User: The target is a PurM-like C-terminal domain-containing protein from a Bacteroidales bacterium. Its site mixes greasy strands with charged side chains and exposed backbone. How does a helical minibinder satisfy all three?

Target: MIGRYTEEIAKMIPSAFKSKGHTIYLLGKLSDDAEGKINANLLTPLIEAIKDDLVESVCFLGESSLVNALVECSTPRTLGFDITTDSEMDEEEFLEGNCGYAALITLNAQQENPFVEMMFDSGVSLMLLGHVTKGSLRIDDRACGYIGDYMK

Starting binder: QRRASRRRFSRSSRRHHRRIYERLVKKFKEEGEEEKSDEEIVRKGLKEEYGDDEEDAIEKQIENFRDLGLL

Predicted complex (target, then binder):
């Protein structure tokens, strides 16, 4: 179901983070639903946004954790992330729990306002996580090292 | 300003931008740069974090701080 569309989206746009300073968003809701039905409504607006050049990268979490995906998206260009977690969810569940085919999205400065408006108008859940760094890793105010420590 | 933008920041967005702002201001105030404006301080910090070549990202973050009333 959603996994078939994620393969088609992977052909349209890369999953790796492209540039320091891009903003990182979580599109969709984190969920125990391994089939991703709760997030099926994100697909059409996301495809429209990609076709309108409003997105730099898309990484579906699928069965991967949020933190594993952040590291995986950072490594190809030796980048990093500085994110803020949701204070109303247990941090371990947020970072390492099930993702229900939510997606990591990165946007440049010009893309952010139109993308956010499009997702809002479409009723799709969108949460700002943080931004791409030049290699440092931070979660909340906790320094977690540099991406080079995780690349071997 | 309110009339310039009705854009709403989500709770997560407000938390993230405020966290970044407070970290930058705290760092440079502890380094004794009181004669610089808060904006000059945060620009310096953003250049150190993003690099000098990411002016668009720096300006967007400054805009976010202003829209939130931090600057």
């Amino acid at each position: 179901m959603i996994g078939r569309y994620t393969e088609e989206i992977a052909k349209m746009i890369p999953s790796a983070f492209k540039s320091k300073g891009h903003t990182i968003y979580l599109l969709g809701k984190l969920s125990d639903d391994a089939e991703g039905k709760i997030n099926a409504n994100l697909l059409t607006p996301l495809i429209e946004a990609i076709k309108d050049d409003l997105v730099e990268s898309v990484c579906f979490l699928g069965e991967s954790s949020l933190v594993n995906a952040l590291v995986e998206c950072s490594t190809p260009r030796t980048l990093g992330f500085d994110i803020t977690t949701d204070s109303e969810m247990d941090e371990e569940e947020f970072l390492e729990g099930n993702c229900g085919y939510a997606a990591l999205i990165t946007l440049n400065a010009q893309q952010e306002n139109p993308f956010v408006e499009m997702m809002f108008d479409s009723g799709v859940s969108l949460m700002l996580l943080g931004h791409v760094t030049k290699g440092s890793l931070r979660i909340d105010d906790r320094a977690c090292g540099y991406i080079g420590d995780y690349m071997k | 300003q309110r009339r310039a933008s009705r854009r709403r920041f989500s709770r997560s967005s407000r938390r993230h931008h405020r966290r970044i702002y407070e970290r930058l201001v705290k760092k440079f105030k502890e380094e004794g740069e009181e004669e610089k404006s808060d904006e000059e301080i945060v620009r310096k910090g953003l250049k150190e974090e993003y690099g000098d070549d990411e002016e668009d990202a720096i300006e967007k973050q400054i805009e976010n701080f202003r829209d939130l009333g931090l600057l």

Reply: We can compare swaps against the template, the best design so far. Both the structures and the effects at their interfaces are computed, not measured. Swapped residues belong to the binder, and the partners they touch belong to the target.

User: Take Arg11 to Tyr and His16 to Arg. Arg11 pairs with Glu88, while His16 hydrogen-bonds to Thr84 and His131.

Reply: Predicted binding is much weaker, with no reliable placement of the binder. Arginine may fit poorly in the histidine's niche, though the lost salt bridge could also matter.

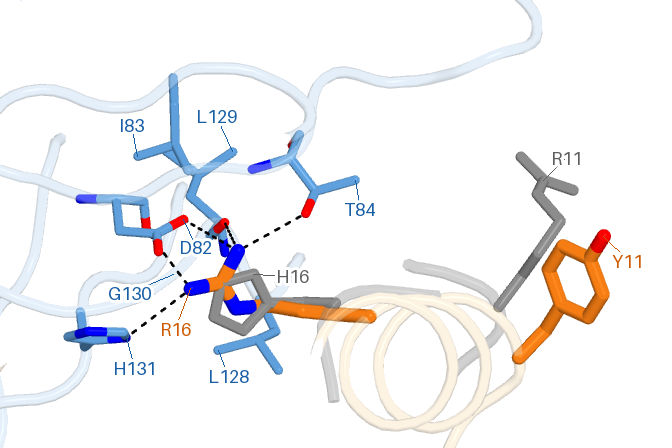
His16 to Arg near Thr84 and His131, from the design with Arg11 to Tyr, with old side chains gray, new ones orange and target residues blue. Throughout, dashed lines are the polar contacts of just the one model drawn; the text follows the consensus of the predictions, so the two can differ.

User: What about Arg7 to Phe and Glu49 to Leu? They touch Asn113 and His131, respectively.

Reply: The predicted effect is negative. Phe7 reaches Phe120, but Leu49 cannot keep the hydrogen bond to His131, which may outweigh that gain.

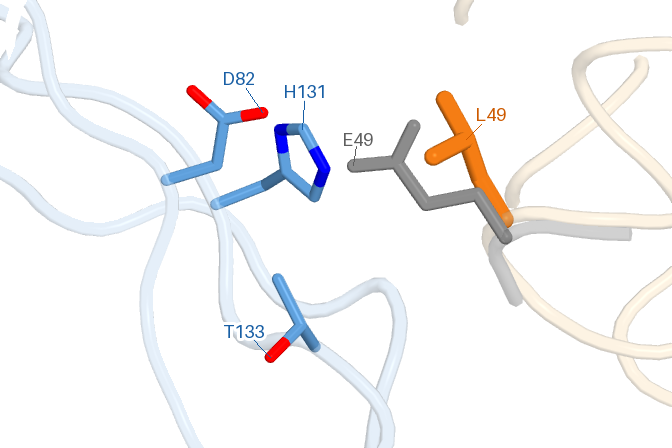
Glu49 to Leu near Asp82, His131 and Thr133.

User: Arg23 forms a salt bridge with Asp82. Suppose Arg23 to Gln accompanies Glu49 to Ile?

Reply: That is expected to reduce affinity. Gln23 only grazes Asp82, and Ile49 rests against His131 without a hydrogen bond. Either polar loss could be responsible.

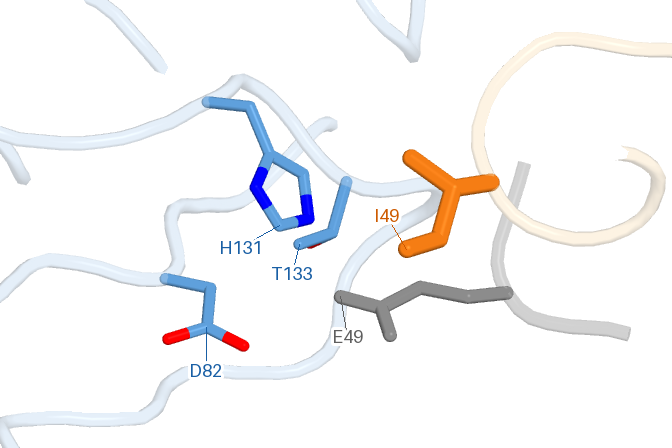
Glu49 to Ile beside Asp82, His131 and Thr133.

User: And Glu54 to Pro with Lys60 to Glu? Glu54 pairs with Lys20; Lys60 touches Ala109, Glu112 and Asn113.

Reply: This is predicted to be very harmful, and the binding arrangement becomes uncertain. Proline removes a salt bridge, while Glu60 probably repels the target's Glu112.

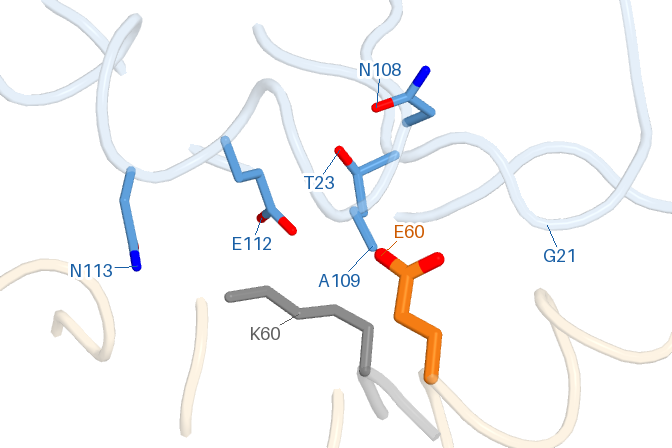
Lys60 to Glu near Ala109, Glu112 and Asn113.

User: Consider Asp53 to Tyr and Ala57 to Tyr. Asp53 also pairs with Lys20, and Ala57 sits against Gly21.

Reply: Predicted binding is weaker. Both rings touch Gly21, but the Asp53 salt bridge and several neighboring hydrogen bonds disappear, suggesting that the bulk displaces this region.

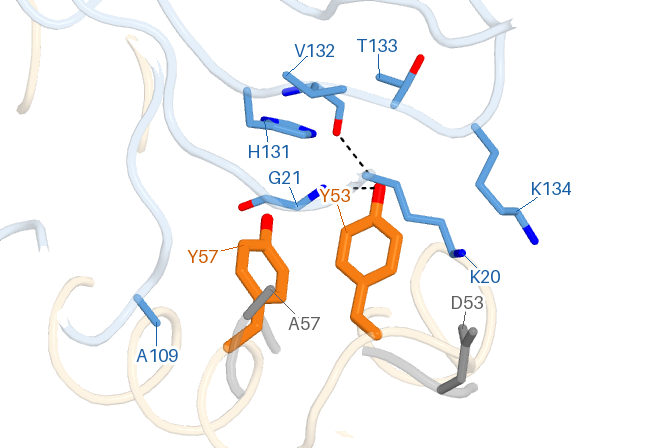
Asp53 to Tyr and Ala57 to Tyr around Lys20 and Gly21.

User: How about Arg19 to Ser with Glu54 to Gln? Arg19 bridges Asp82 and Asp141 and bonds to nearby backbone; Glu54 holds Lys20.

Reply: Affinity is expected to fall. Ser19 keeps only a hydrogen bond to Asp141, and Gln54 hardly reaches Lys20. Removing complementary charge at both places is the likely cost.

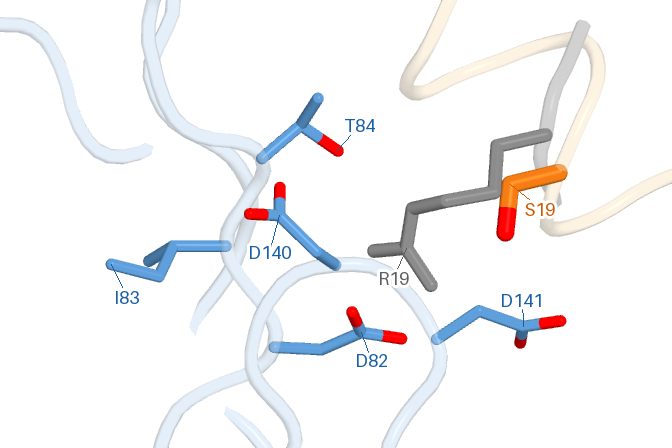
Arg19 to Ser facing Asp82, Asp140 and Asp141.

User: Try Arg8 to Tyr and Tyr50 to Phe. Arg8 has no lasting partner; Tyr50 lies against Gly21 and His131.

Reply: Predicted binding is stronger, so this becomes the template. Phe50 keeps the same contacts and Tyr8 finds no steady partner, leaving the gain unexplained.

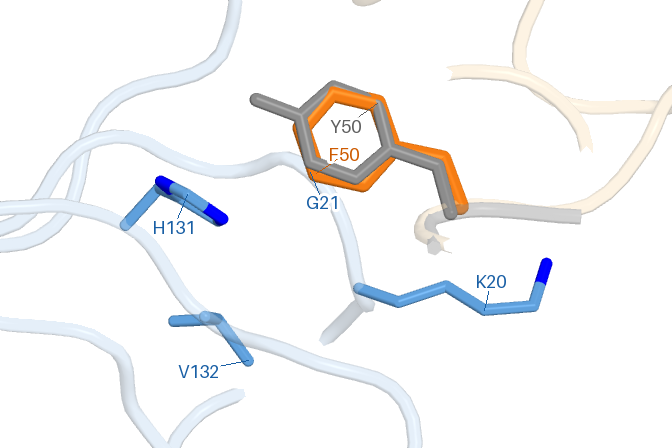
Tyr50 to Phe beside Lys20, Gly21 and His131.

User: What of Gln1 to Ser and Gln61 to Val? Neither glutamine steadily touches the target.

Reply: The pair is predicted to be helpful and is carried forward. Ser1 stays free, while Val61 settles against His131. That nonpolar packing may contribute, even as the binder's Arg19 loses some polar contacts.

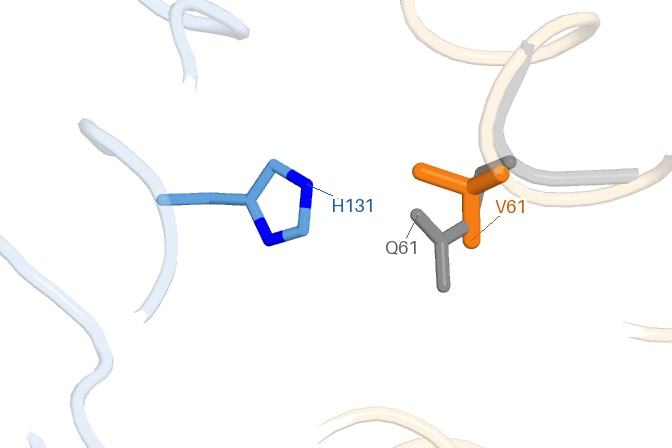
Gln61 to Val next to His131.

User: Glu48 bonds to Lys134 through backbone, and Glu54 still pairs with Lys20. What do Glu48 to Met and Glu54 to Met do?

Reply: Their predicted effect is negative. The backbone bond survives, but Met54 merely leans on Lys20. Packing apparently cannot replace the charge attraction.

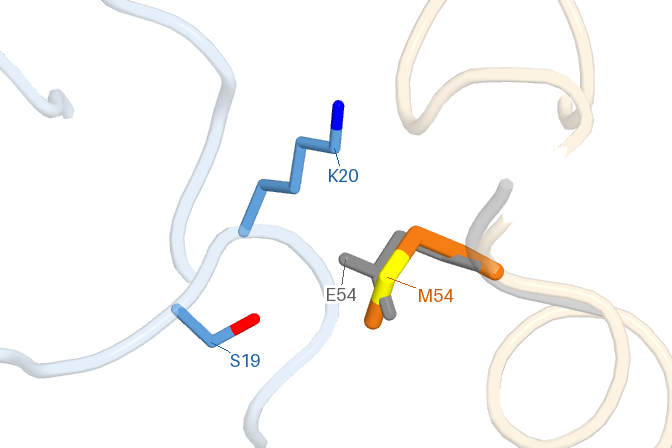
Glu54 to Met near Ser19 and Lys20.

User: And Arg11 to Ala with Ala57 to Gly, at the Glu88 salt bridge and the Gly21 contact?

Reply: These are expected to reduce affinity sharply. Both contacts vanish, and glycine may also loosen its helix.

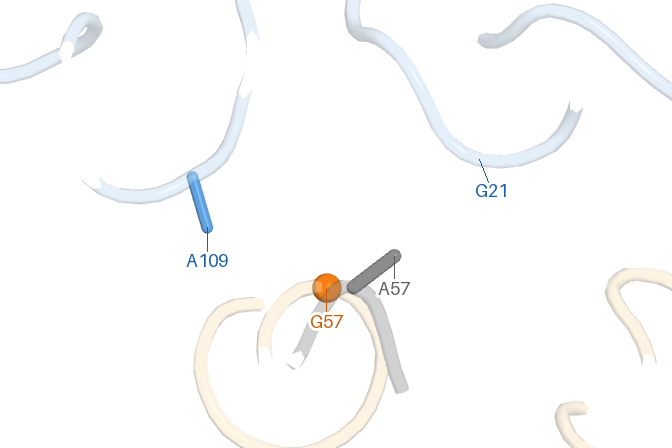
Ala57 to Gly near Gly21 and Ala109.

User: Arg23 now bridges Asp82 and Asp141. How does Arg23 to Val fare with Glu54 to Gln, opposite Lys20?

Reply: Predicted binding is far weaker, and no trustworthy complex emerges. Neutralizing both positions plausibly releases two separate anchors.

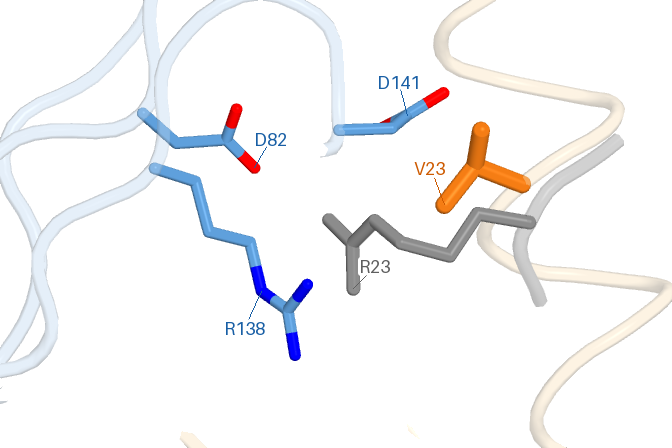
Arg23 to Val, overlaid on the template's pose, near Asp82, Arg138 and Asp141.

User: Phe50 and Val61 both touch His131. What happens with Phe50 to Lys and Val61 to Leu?

Reply: The predicted effect is strongly negative, with the binder's position unresolved. Lysine puts charge where a ring packs, and leucine may crowd the same spot.

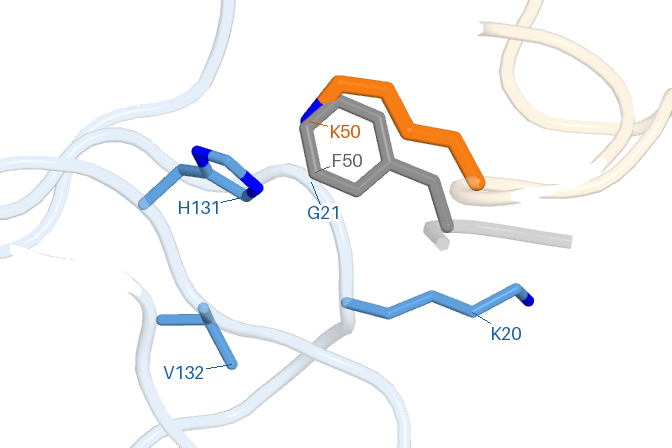
Phe50 to Lys near Lys20, Gly21 and His131.

User: Take Ser13 to Leu and Asp67 to Ile. Ser13 touches Leu128, while Asp67 has no steady partner.

Reply: They are expected to enhance affinity, and both join the template. Leu13 offers Leu128 a greasier neighbor, a plausible source of the gain, while Ile67 stays off the interface. The binder's Arg6 also reaches Phe120, and its Tyr8 engages Asp86 and Leu126.

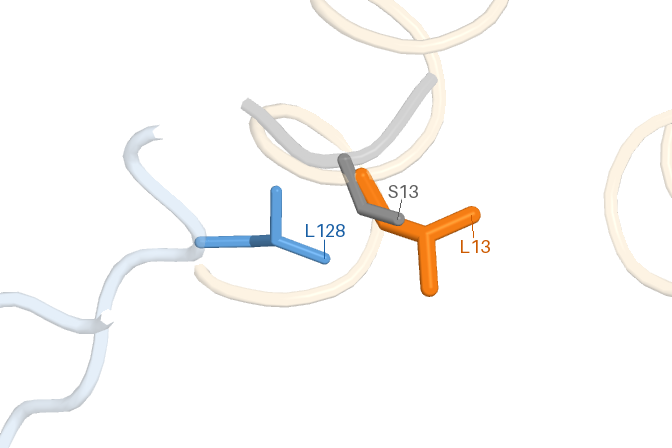
Ser13 to Leu against Leu128.

User: His17 also touches Leu128, whereas Lys26 is free. What about His17 to Tyr and Lys26 to Glu?

Reply: That is predicted to be harmful. Glu26 stays free; Tyr17 adds a hydrogen bond to His131, but the binder's Val61 loses its contact there. The larger ring may compete for space.

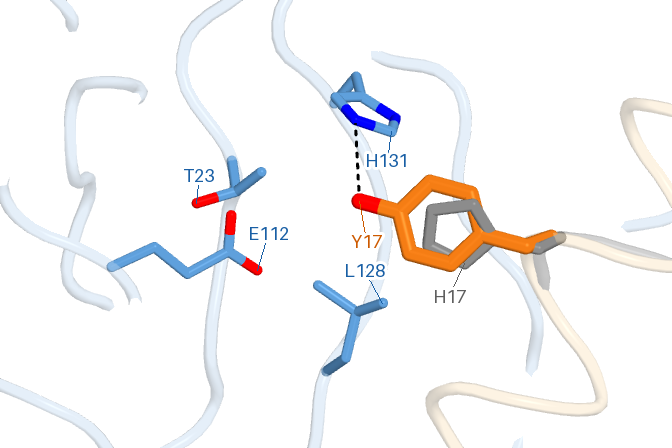
His17 to Tyr near Leu128 and His131.

User: And Lys27 to Glu with Asp56 to Glu? Lys27 has no regular partner, and Asp56 hydrogen-bonds to Gln110.

Reply: Predicted binding is about the same, so the template stands. Glu27 only brushes Arg138, and Glu56 keeps the bond, suggesting either acid can serve there.

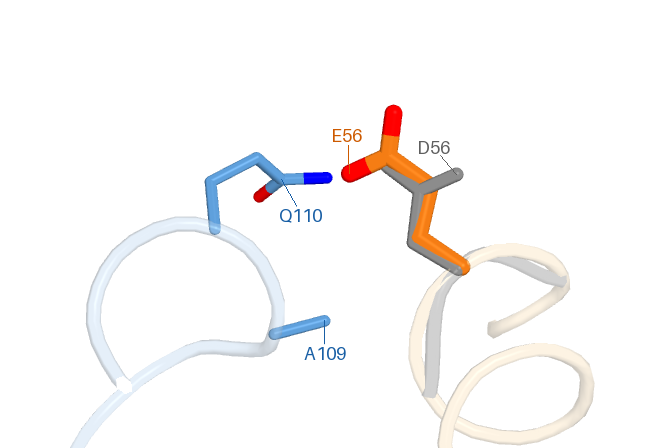
Asp56 to Glu beside Ala109 and Gln110.

User: Suppose Leu13 to Ile, against Leu128, comes with Ala57 to Tyr, against Gly21?

Reply: Affinity is expected to drop. Ile13 keeps its contact and Tyr57 bonds to His131, but the binder's Phe9 leaves Leu128 and its Val61 leaves His131. Either new shape may disturb its neighbors.

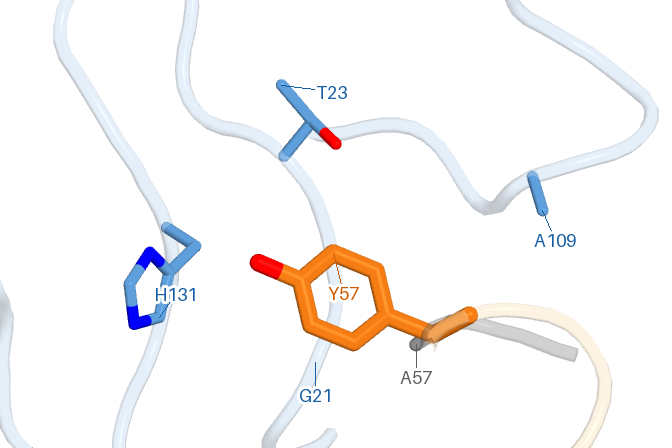
Ala57 to Tyr near Gly21 and His131.

User: Tyr8 now touches Asp86, Leu126 and Met127; Phe50 still meets Gly21 and His131. What about reverting, Tyr8 to Arg and Phe50 to Tyr?

Reply: The reversal is predicted to be harmless, but no better, so the template stays. Arg8 pairs with Asp86, and Tyr50 hydrogen-bonds to His131. The earlier gain seems to depend on the surrounding sequence.

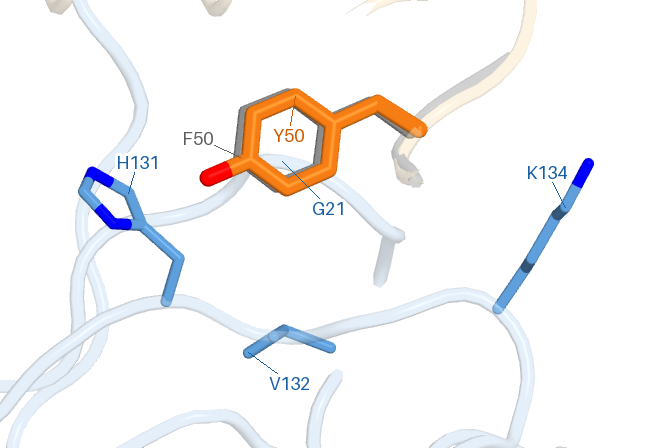
Phe50 to Tyr beside Gly21 and His131.

User: How about Glu54 to Leu and Lys60 to Leu? Their polar partners are Lys20 and Asn113, respectively.

Reply: Predicted binding is much weaker. Both leucines still pack, but the salt bridge and hydrogen bond are gone, suggesting that shape alone is insufficient here.

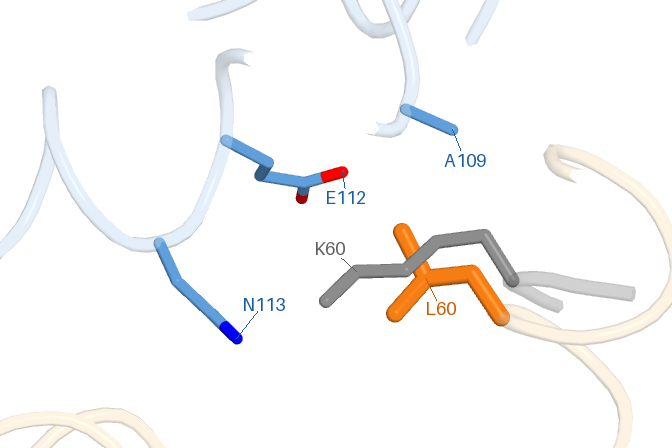
Lys60 to Leu near Ala109, Glu112 and Asn113.

User: And Arg6 to Phe with Phe50 to Gly? Arg6 rests on Phe120, and Phe50 on Gly21 and His131.

Reply: This is predicted to be severely harmful, with no dependable binding geometry. Removing the ring at position 50 probably leaves a gap, though Phe6 may share the blame.

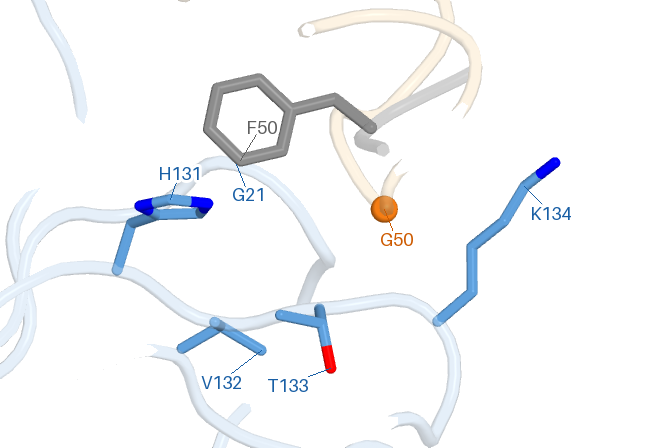
Phe50 to Gly near Gly21 and His131.

User: Which design comes out best overall?

Reply: The template carrying Ser1, Tyr8, Leu13, Phe50, Val61 and Ile67. Its modelled interface is confident, and its predicted binding is far stronger than the starting binder's.

Final binder: SRRASRRYFSRSLRRHHRRIYERLVKKFKEEGEEEKSDEEIVRKGLKEEFGDDEEDAIEKVIENFRILGLL

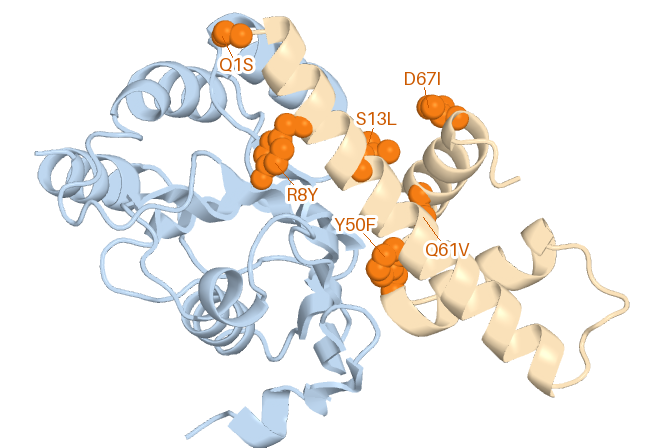
The final complex, with the target pale blue, the binder pale orange and side chains that differ from the start as orange spheres.

User: So what does this target want from a binder?

Reply: The predictions favor nonpolar packing framed by matched charges, although paired swaps leave individual contributions uncertain. The binder's Phe9 and Leu13 cover the greasy patch around the target's Leu128. An aromatic ring at binder position 50 and a compact Val61 meet the target's His131, with a small Ala57 against its Gly21.

Around that packing, they favor keeping the binder's His16 and Glu49, its Arg19 and Arg23 facing the target's Asp82 and Asp141, and probably its Arg11. Acids at binder positions 53 and 54 suit the target's Lys20, and the binder's Lys60 suits the Glu112 and Asn113 region. Avoid neutralizing those charges, removing the ring at 50, or putting tyrosine at 17 or 57, where new contacts come with the loss of existing ones.